Mutational analysis of a nanobody designed against an exonuclease domain-containing protein

The starting design is a 122-residue nanobody (VHH) with no reliably modelled position on its target, an exonuclease domain-containing protein from Alphaproteobacteria. All structures and outcomes described here are computed, and none has been measured.

Target sequence: MICDLETTGTPRVNFAEEQKRKVMTLFLDAWDEACAQGIPSELLSEVCLYLALTDLVEDHGEDDVADIIETLPYRIRTGEFTMEEERH

Starting nanobody: QVQLQESGGGLVQPGGSLRLSCAASGFTFSLYRMYWVRQAPGEGREWVSVISESGRNIYYADSVKGRFTIARDNVKNTLYLLMDSLKSDDTAVYYCAALAWDPSVDKLYKHWGQGTQVTVSS

Numbering runs sequentially along each chain and follows no antibody scheme. Every mutation is in the nanobody, and each mutant is made from and compared with the parent, meaning the best design up to that point.

R33Y replaces a CDR1 arginine whose partners cannot be assigned in the starting design. The mutant is a poorer predicted binder and is discarded. Its placement is also uncertain, so contacts offer no explanation, although the lost positive charge may matter against this acidic target.

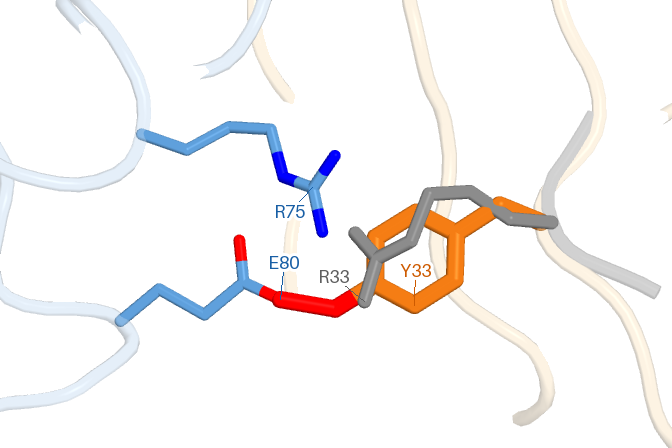
R33Y with target R75 and E80, the old binder laid onto the new pose; in close-ups the old side chain is gray, the new one orange and target residues blue. Each close-up shows one of several predicted models, with close polar atoms joined by dashes; the text counts only contacts that most of the models share.

V50H exchanges a CDR2 valine, likewise without assignable contacts, for histidine. This is expected to reduce affinity, and valine stays. The nanobody still finds no definite site, leaving it a guess that a polar ring suits this position less than an aliphatic group.

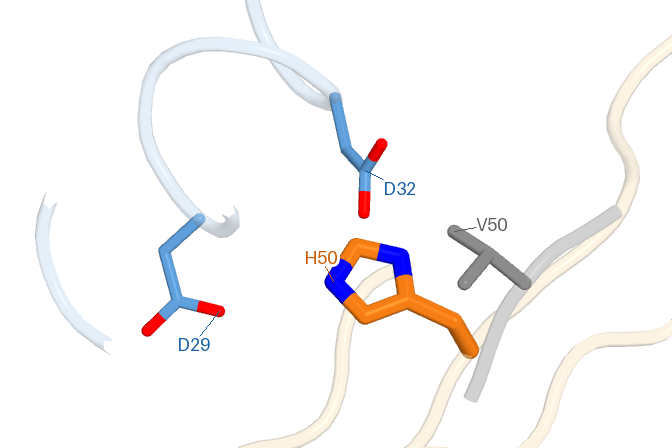
V50H, shown with target D29 and D32.

N57S/Y59F shortens one CDR2 side chain and removes a hydroxyl from another, neither having known partners. The result is a predicted gain, and the mutant becomes the parent. The nanobody now adopts a defined position, with S57 hydrogen-bonding to target D29 and F59 lying against target D29, D32 and E33. A small donor beside a nonpolar ring appears to fit this acidic helix, but the contributions of the mutations cannot be separated.

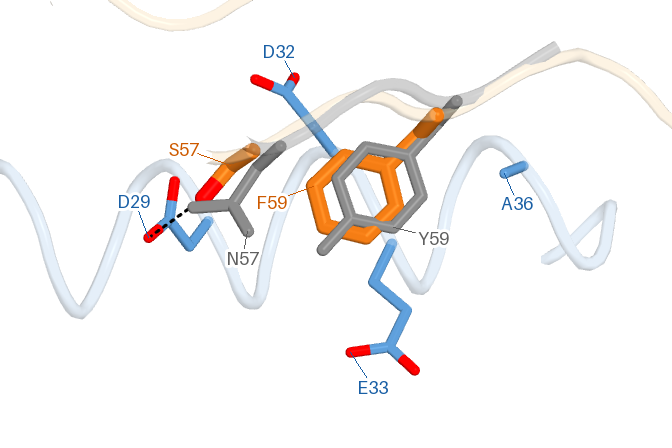
N57S/Y59F, shown with target D29, D32, E33 and A36.

S57Y puts tyrosine in place of the serine that hydrogen-bonds to target D29. The modelled interface deteriorates, so serine is retained. The nanobody can no longer be placed reliably. Tyrosine also has a hydroxyl, but probably holds it too far from the backbone to reproduce the bond.

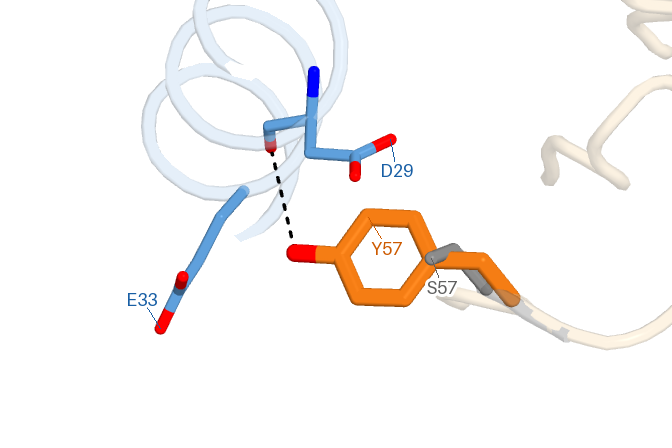
S57Y beside target D29 and E33.

P103L changes a CDR3 proline that rests against target E17, K20 and R21. Predicted affinity is essentially unchanged, and the parent is kept. Leucine touches target K20 and R21 but not E17. Elsewhere, nanobody K107 gains hydrogen bonds to the backbone of target G79 and T82, and nanobody Y109 meets target E84. These additions may merely offset what the proline provides.

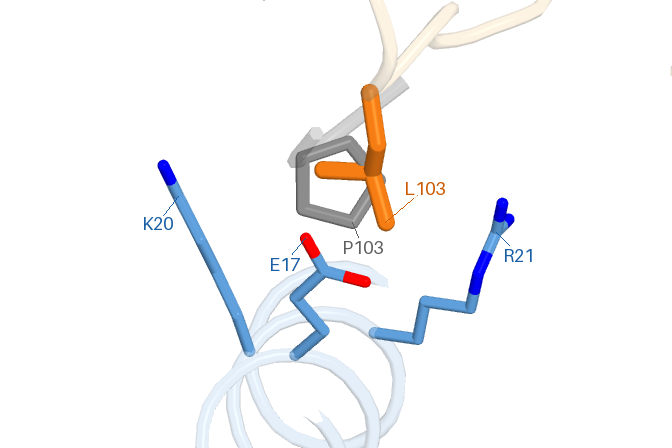
P103L with target E17, K20 and R21.

L108M substitutes methionine for a CDR3 leucine in contact with target M83. The mutation is expected to enhance affinity and is carried forward. Methionine has the same partner, so no new contact accounts for the difference. Its unbranched, flexible chain may settle more closely against the target's own methionine.

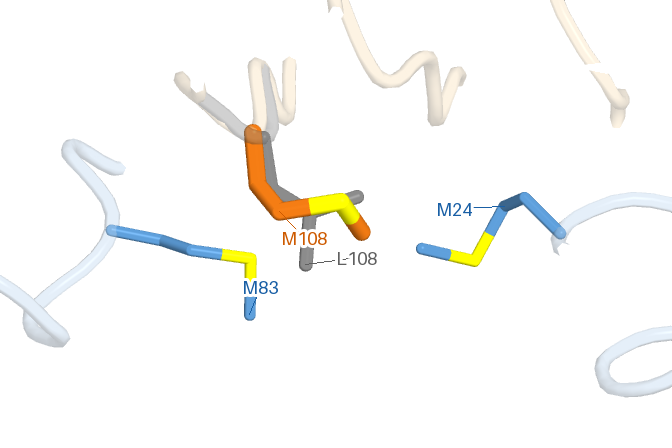
L108M with target M24 and M83.

R33Q/P103Y alters CDR1 and CDR3 together. In the parent, R33 forms salt bridges with target D29 and D32, lies against L28 and D29, and hydrogen-bonds to the L28 backbone, while P103 touches target E17, K20 and R21. A large predicted loss follows, and neither mutation is kept. The mutant lacks a dependable binding position. Removing the charge that pairs with the aspartates is a likely cause, though the bulky tyrosine could contribute.

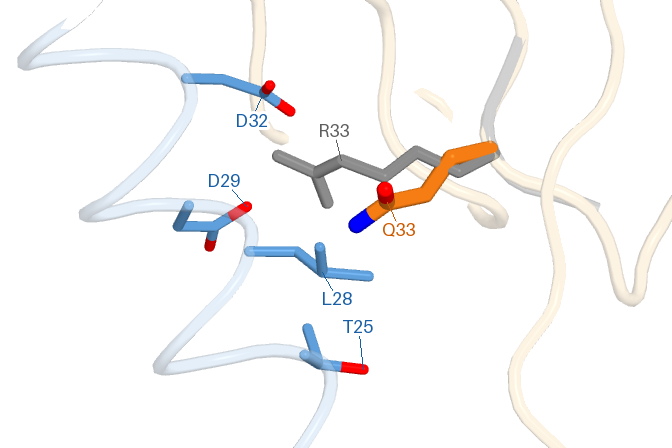
R33Q with target T25, L28, D29 and D32, the mutant laid onto the parent's pose.

D102W places a large aromatic group where a CDR3 aspartate only grazes target R21. This mutant is a poorer predicted binder and is set aside. Tryptophan does lie against target R21, and nanobody K110 gains contact with target E85. The added packing may not repay the loss of a negative charge near the target's basic residues.

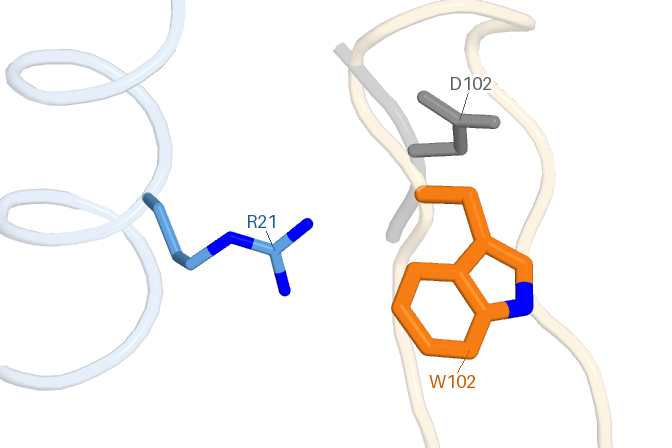
D102W beside target R21.

F59V trims the CDR2 ring that spans target D29, D32 and E33. Affinity is expected to fall, and phenylalanine stays. Valine reaches only target E33. In addition, nanobody S57 loses its hydrogen bond to target D29, and nanobody R33 loses both its packing against D29 and its bond to the target L28 backbone. The ring therefore seems to support neighbouring interactions as well as its own.

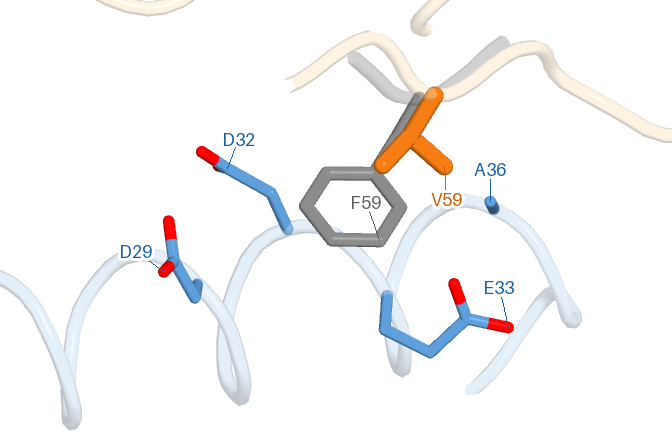
F59V with target D29, D32, E33 and A36.

P103E/M108W changes the proline next to target E17, K20 and R21 and the methionine next to target M83. The pair gives a predicted loss and is dropped. E103 forms a salt bridge with target R21 but also sits against the like-charged target E17. W108 touches target M24, L28 and M83 and makes a main-chain hydrogen bond with E84, while nanobody V2, K107 and K110 gain contacts with target H88, G79 and E85, respectively. Charge repulsion or the bulk of tryptophan could outweigh this wider footprint.

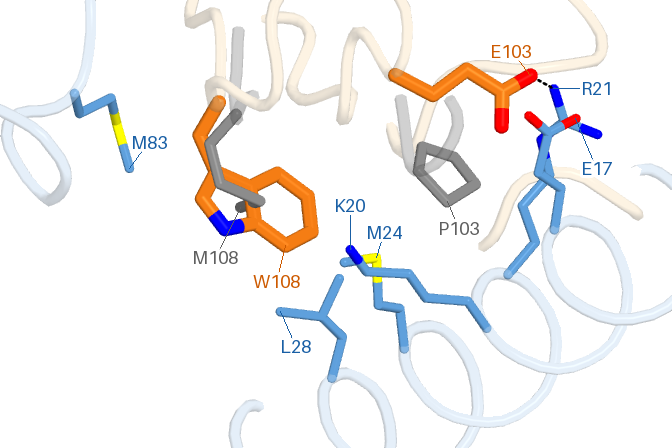
P103E/M108W with target E17, K20, R21, M24, L28 and M83.

R33Q/S104T replaces the arginine paired with target D29 and D32, along with a CDR3 serine that just brushes target E17. The modelled interface deteriorates sharply, and the parent stands. No well-defined complex emerges. Since serine to threonine is a mild change at a marginal contact, suspicion falls again on the neutral glutamine, although it is not tested alone.

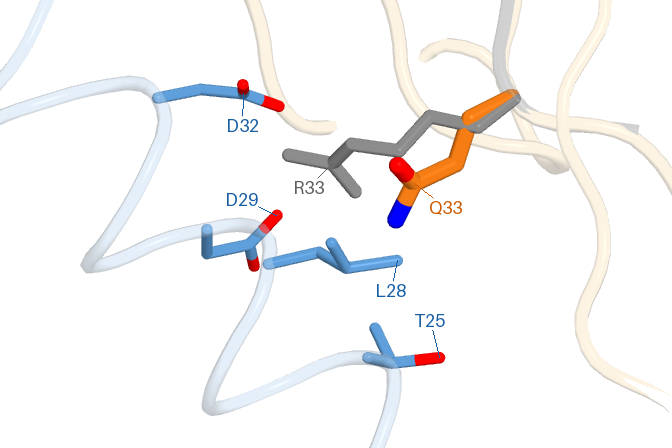
R33Q superimposed on the parent's pose, with target T25, L28, D29 and D32.

F59L/P103L introduces leucine for both the ring on target D29, D32 and E33 and the proline on target E17, K20 and R21. The combination is expected to reduce affinity and is not adopted. L103 keeps the proline's partners, whereas L59 no longer reaches target D29. That aspartate also loses its packing with nanobody R33 and its hydrogen bond with nanobody S57. P103L alone is neutral in an earlier parent, which points to the missing ring, as with F59V.

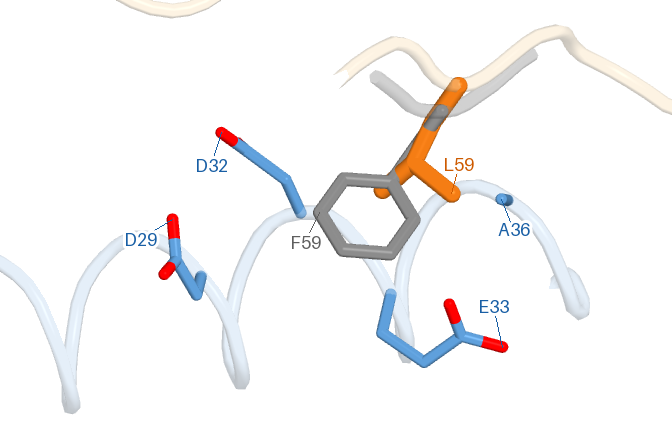
F59L with target D29, D32, E33 and A36.

W101Y swaps one aromatic residue for another where CDR3 meets target K20 and M24. The mutant is a better predicted binder and takes over as parent. Tyrosine preserves those contacts, nanobody M108 now also reaches target M24, and nanobody W112 hydrogen-bonds to target E85. The smaller ring may leave room for CDR3 to close around target M24.

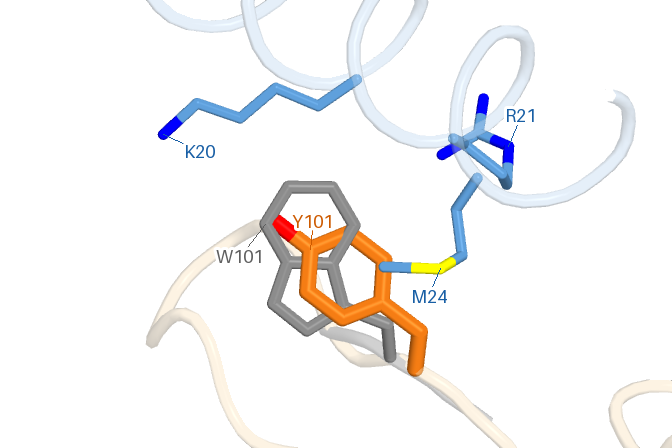
W101Y with target K20, R21 and M24.

R33Q/K110H removes the arginine that touches target L28 and pairs with D29 and D32. It also changes a CDR3 lysine that lies on target M83 and shares a main-chain hydrogen bond with E84. Predicted affinity drops steeply, and both mutations are rejected. The binding position again becomes uncertain. K110H may add to the damage, but the same result in every R33Q combination suggests that the salt bridges anchor the complex.

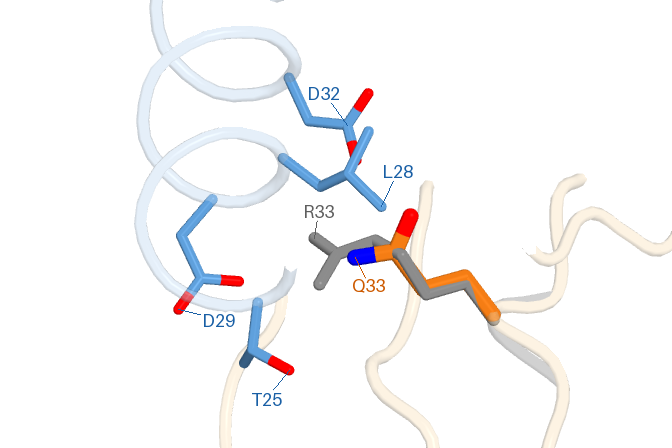
R33Q near target T25, L28, D29 and D32, with the mutant overlaid on the parent's pose.

M108Y puts an aromatic ring in place of the methionine touching target M24 and M83. The predicted loss is large, and methionine remains. Tyrosine keeps the same partners, and the hydrogen bond from nanobody W112 to target E85 disappears, which hardly explains so large an effect. A rigid ring may fit this hydrophobic patch less well than a pliable chain.

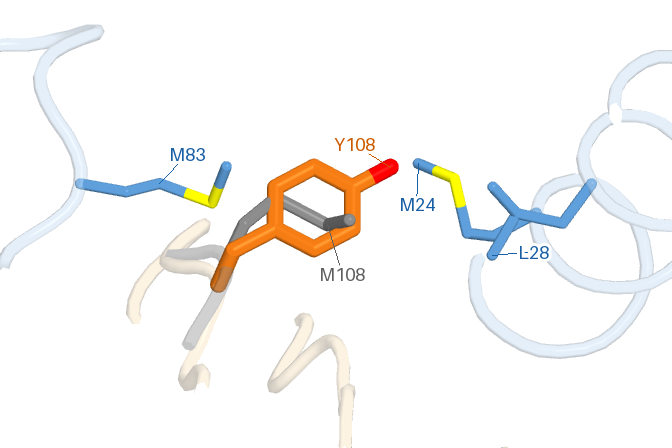
M108Y with target M24, L28 and M83.

V50M/S54D changes, within CDR2, a valine touching target D32 and a serine with no persistent partner. The modelled interface improves, and both mutations pass into the parent. M50 still touches target D32, and D54 makes no lasting contact. Nanobody R33 ceases to pack against target D29 but keeps its salt bridges, and nanobody W112 loses its bond to target E85. These contacts do not explain the gain. Methionine may fill space better, or aspartate may influence the loop, but neither is isolated.

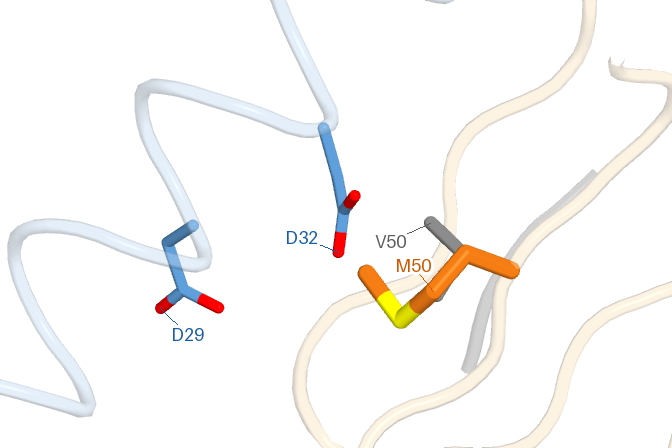
V50M with target D29 and D32.

Y35P replaces a CDR1 tyrosine that both lies against target D32 and hydrogen-bonds to it. The mutant is a far poorer predicted binder and is discarded. Proline has no stable contact with the target, and a regained bond from nanobody R33 to the target L28 backbone does not compensate. Besides removing the hydroxyl and the aromatic ring, proline probably disturbs the local strand because it lacks a backbone NH.

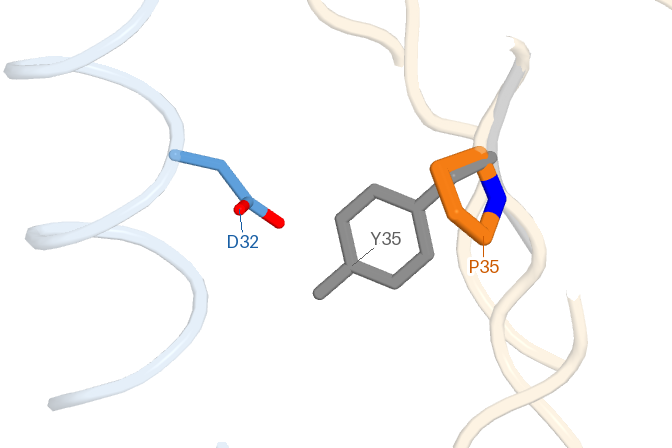
Y35P beside target D32.

M108I/H111R alters the methionine on target M24 and M83 and a CDR3 histidine in glancing contact with target E84. The outcome is a predicted loss, leaving the parent unchanged. Isoleucine retains target M83 but misses M24, and R111 finds no consistent partner. The shorter, branched chain at 108 plausibly lacks reach, although the arginine may share responsibility.

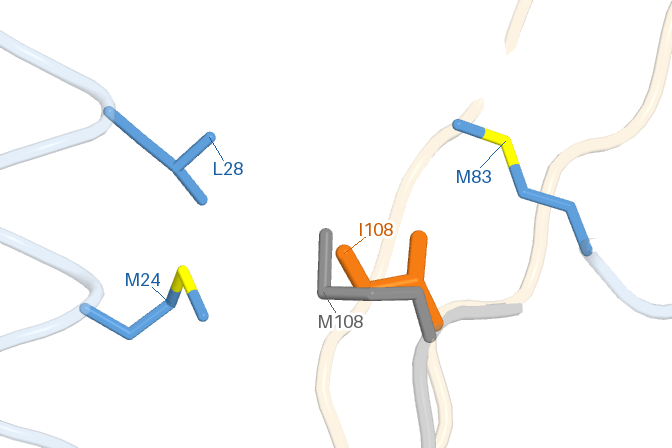
M108I with target M24, L28 and M83.

R33H/F59H substitutes histidine for the arginine that touches target L28 and pairs with D29 and D32, and for the ring covering target D29, D32 and E33. This is expected to reduce affinity greatly, and the mutant is not kept. H33 still touches target L28 but forms no salt bridge. H59 contacts target D32 and E33, hydrogen-bonding to the latter, yet misses D29. Nanobody W47 also loses contact with target D32. Histidine, mostly neutral and smaller than either original residue, probably cannot hold the aspartates as they do.

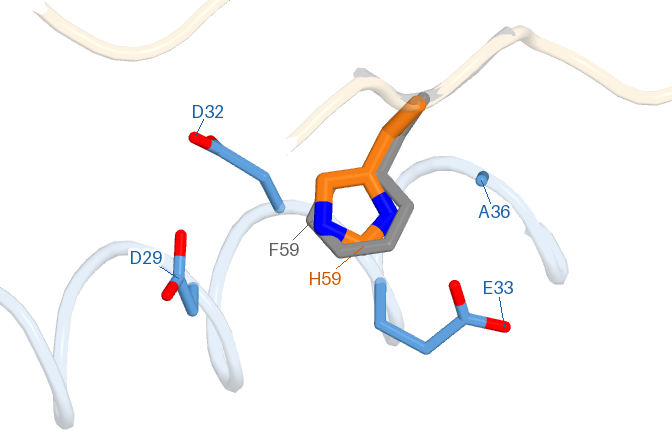
F59H with target D29, D32, E33 and A36.

The best design overall is V50M/S54D/N57S/Y59F/W101Y/L108M. It is a far better predicted binder than the starting nanobody, and its interface is modelled with confidence.

Final nanobody: QVQLQESGGGLVQPGGSLRLSCAASGFTFSLYRMYWVRQAPGEGREWVSMISEDGRSIFYADSVKGRFTIARDNVKNTLYLLMDSLKSDDTAVYYCAALAYDPSVDKMYKHWGQGTQVTVSS

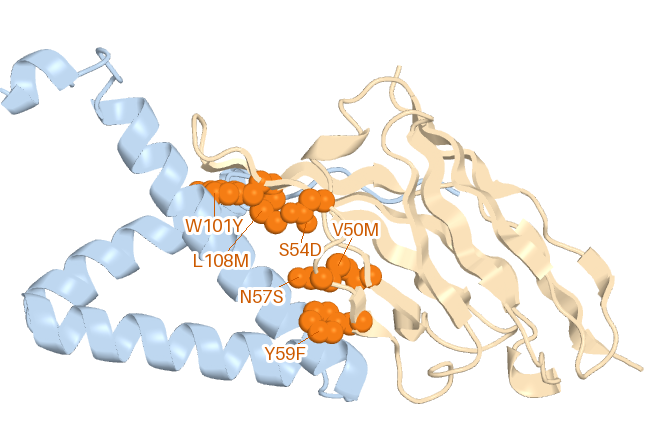
The whole final complex, with the target pale blue, the nanobody pale orange and side chains that differ from the start as orange spheres.

The predictions favor a binder built around the acidic helical patch of target D29, D32 and E33. On the nanobody, this calls for arginine at 33 to pair with the aspartates, tyrosine at 35 to hydrogen-bond to target D32, a small donor such as serine at 57, and phenylalanine at 59 to span the patch. Methionine at 50 also suits the site, though it is favored only as tested, together with aspartate at 54. The framework extends this surface, with nanobody W47 against target D32, C35 and A36 and the backbone of nanobody D62 bonded to that of target A36.

Around target M24, L28 and M83, the models favor hydrophobic side chains of moderate size: tyrosine over tryptophan at 101 and flexible methionine at 108, alongside the unchanged leucine at 99. Nanobody P103 covers target E17, K20 and R21, where leucine is tolerated without benefit. Other contacts in the final model include salt bridges from nanobody D106 to target K20 and from nanobody R45 to target E86, and packing of nanobody K110 and W112 on target M83 and E86, respectively, although none is probed alone.

The predictions argue against removing the charge at nanobody position 33, placing proline at 35, adding bulk at 57, exchanging the phenyl ring at 59 for smaller groups, putting tryptophan at 102, or using aromatic or branched residues at 108. Additional contacts alone do not reliably raise predicted affinity. The favored designs preserve the network around target D29 and D32 and match side-chain size and flexibility to the adjacent hydrophobic surface.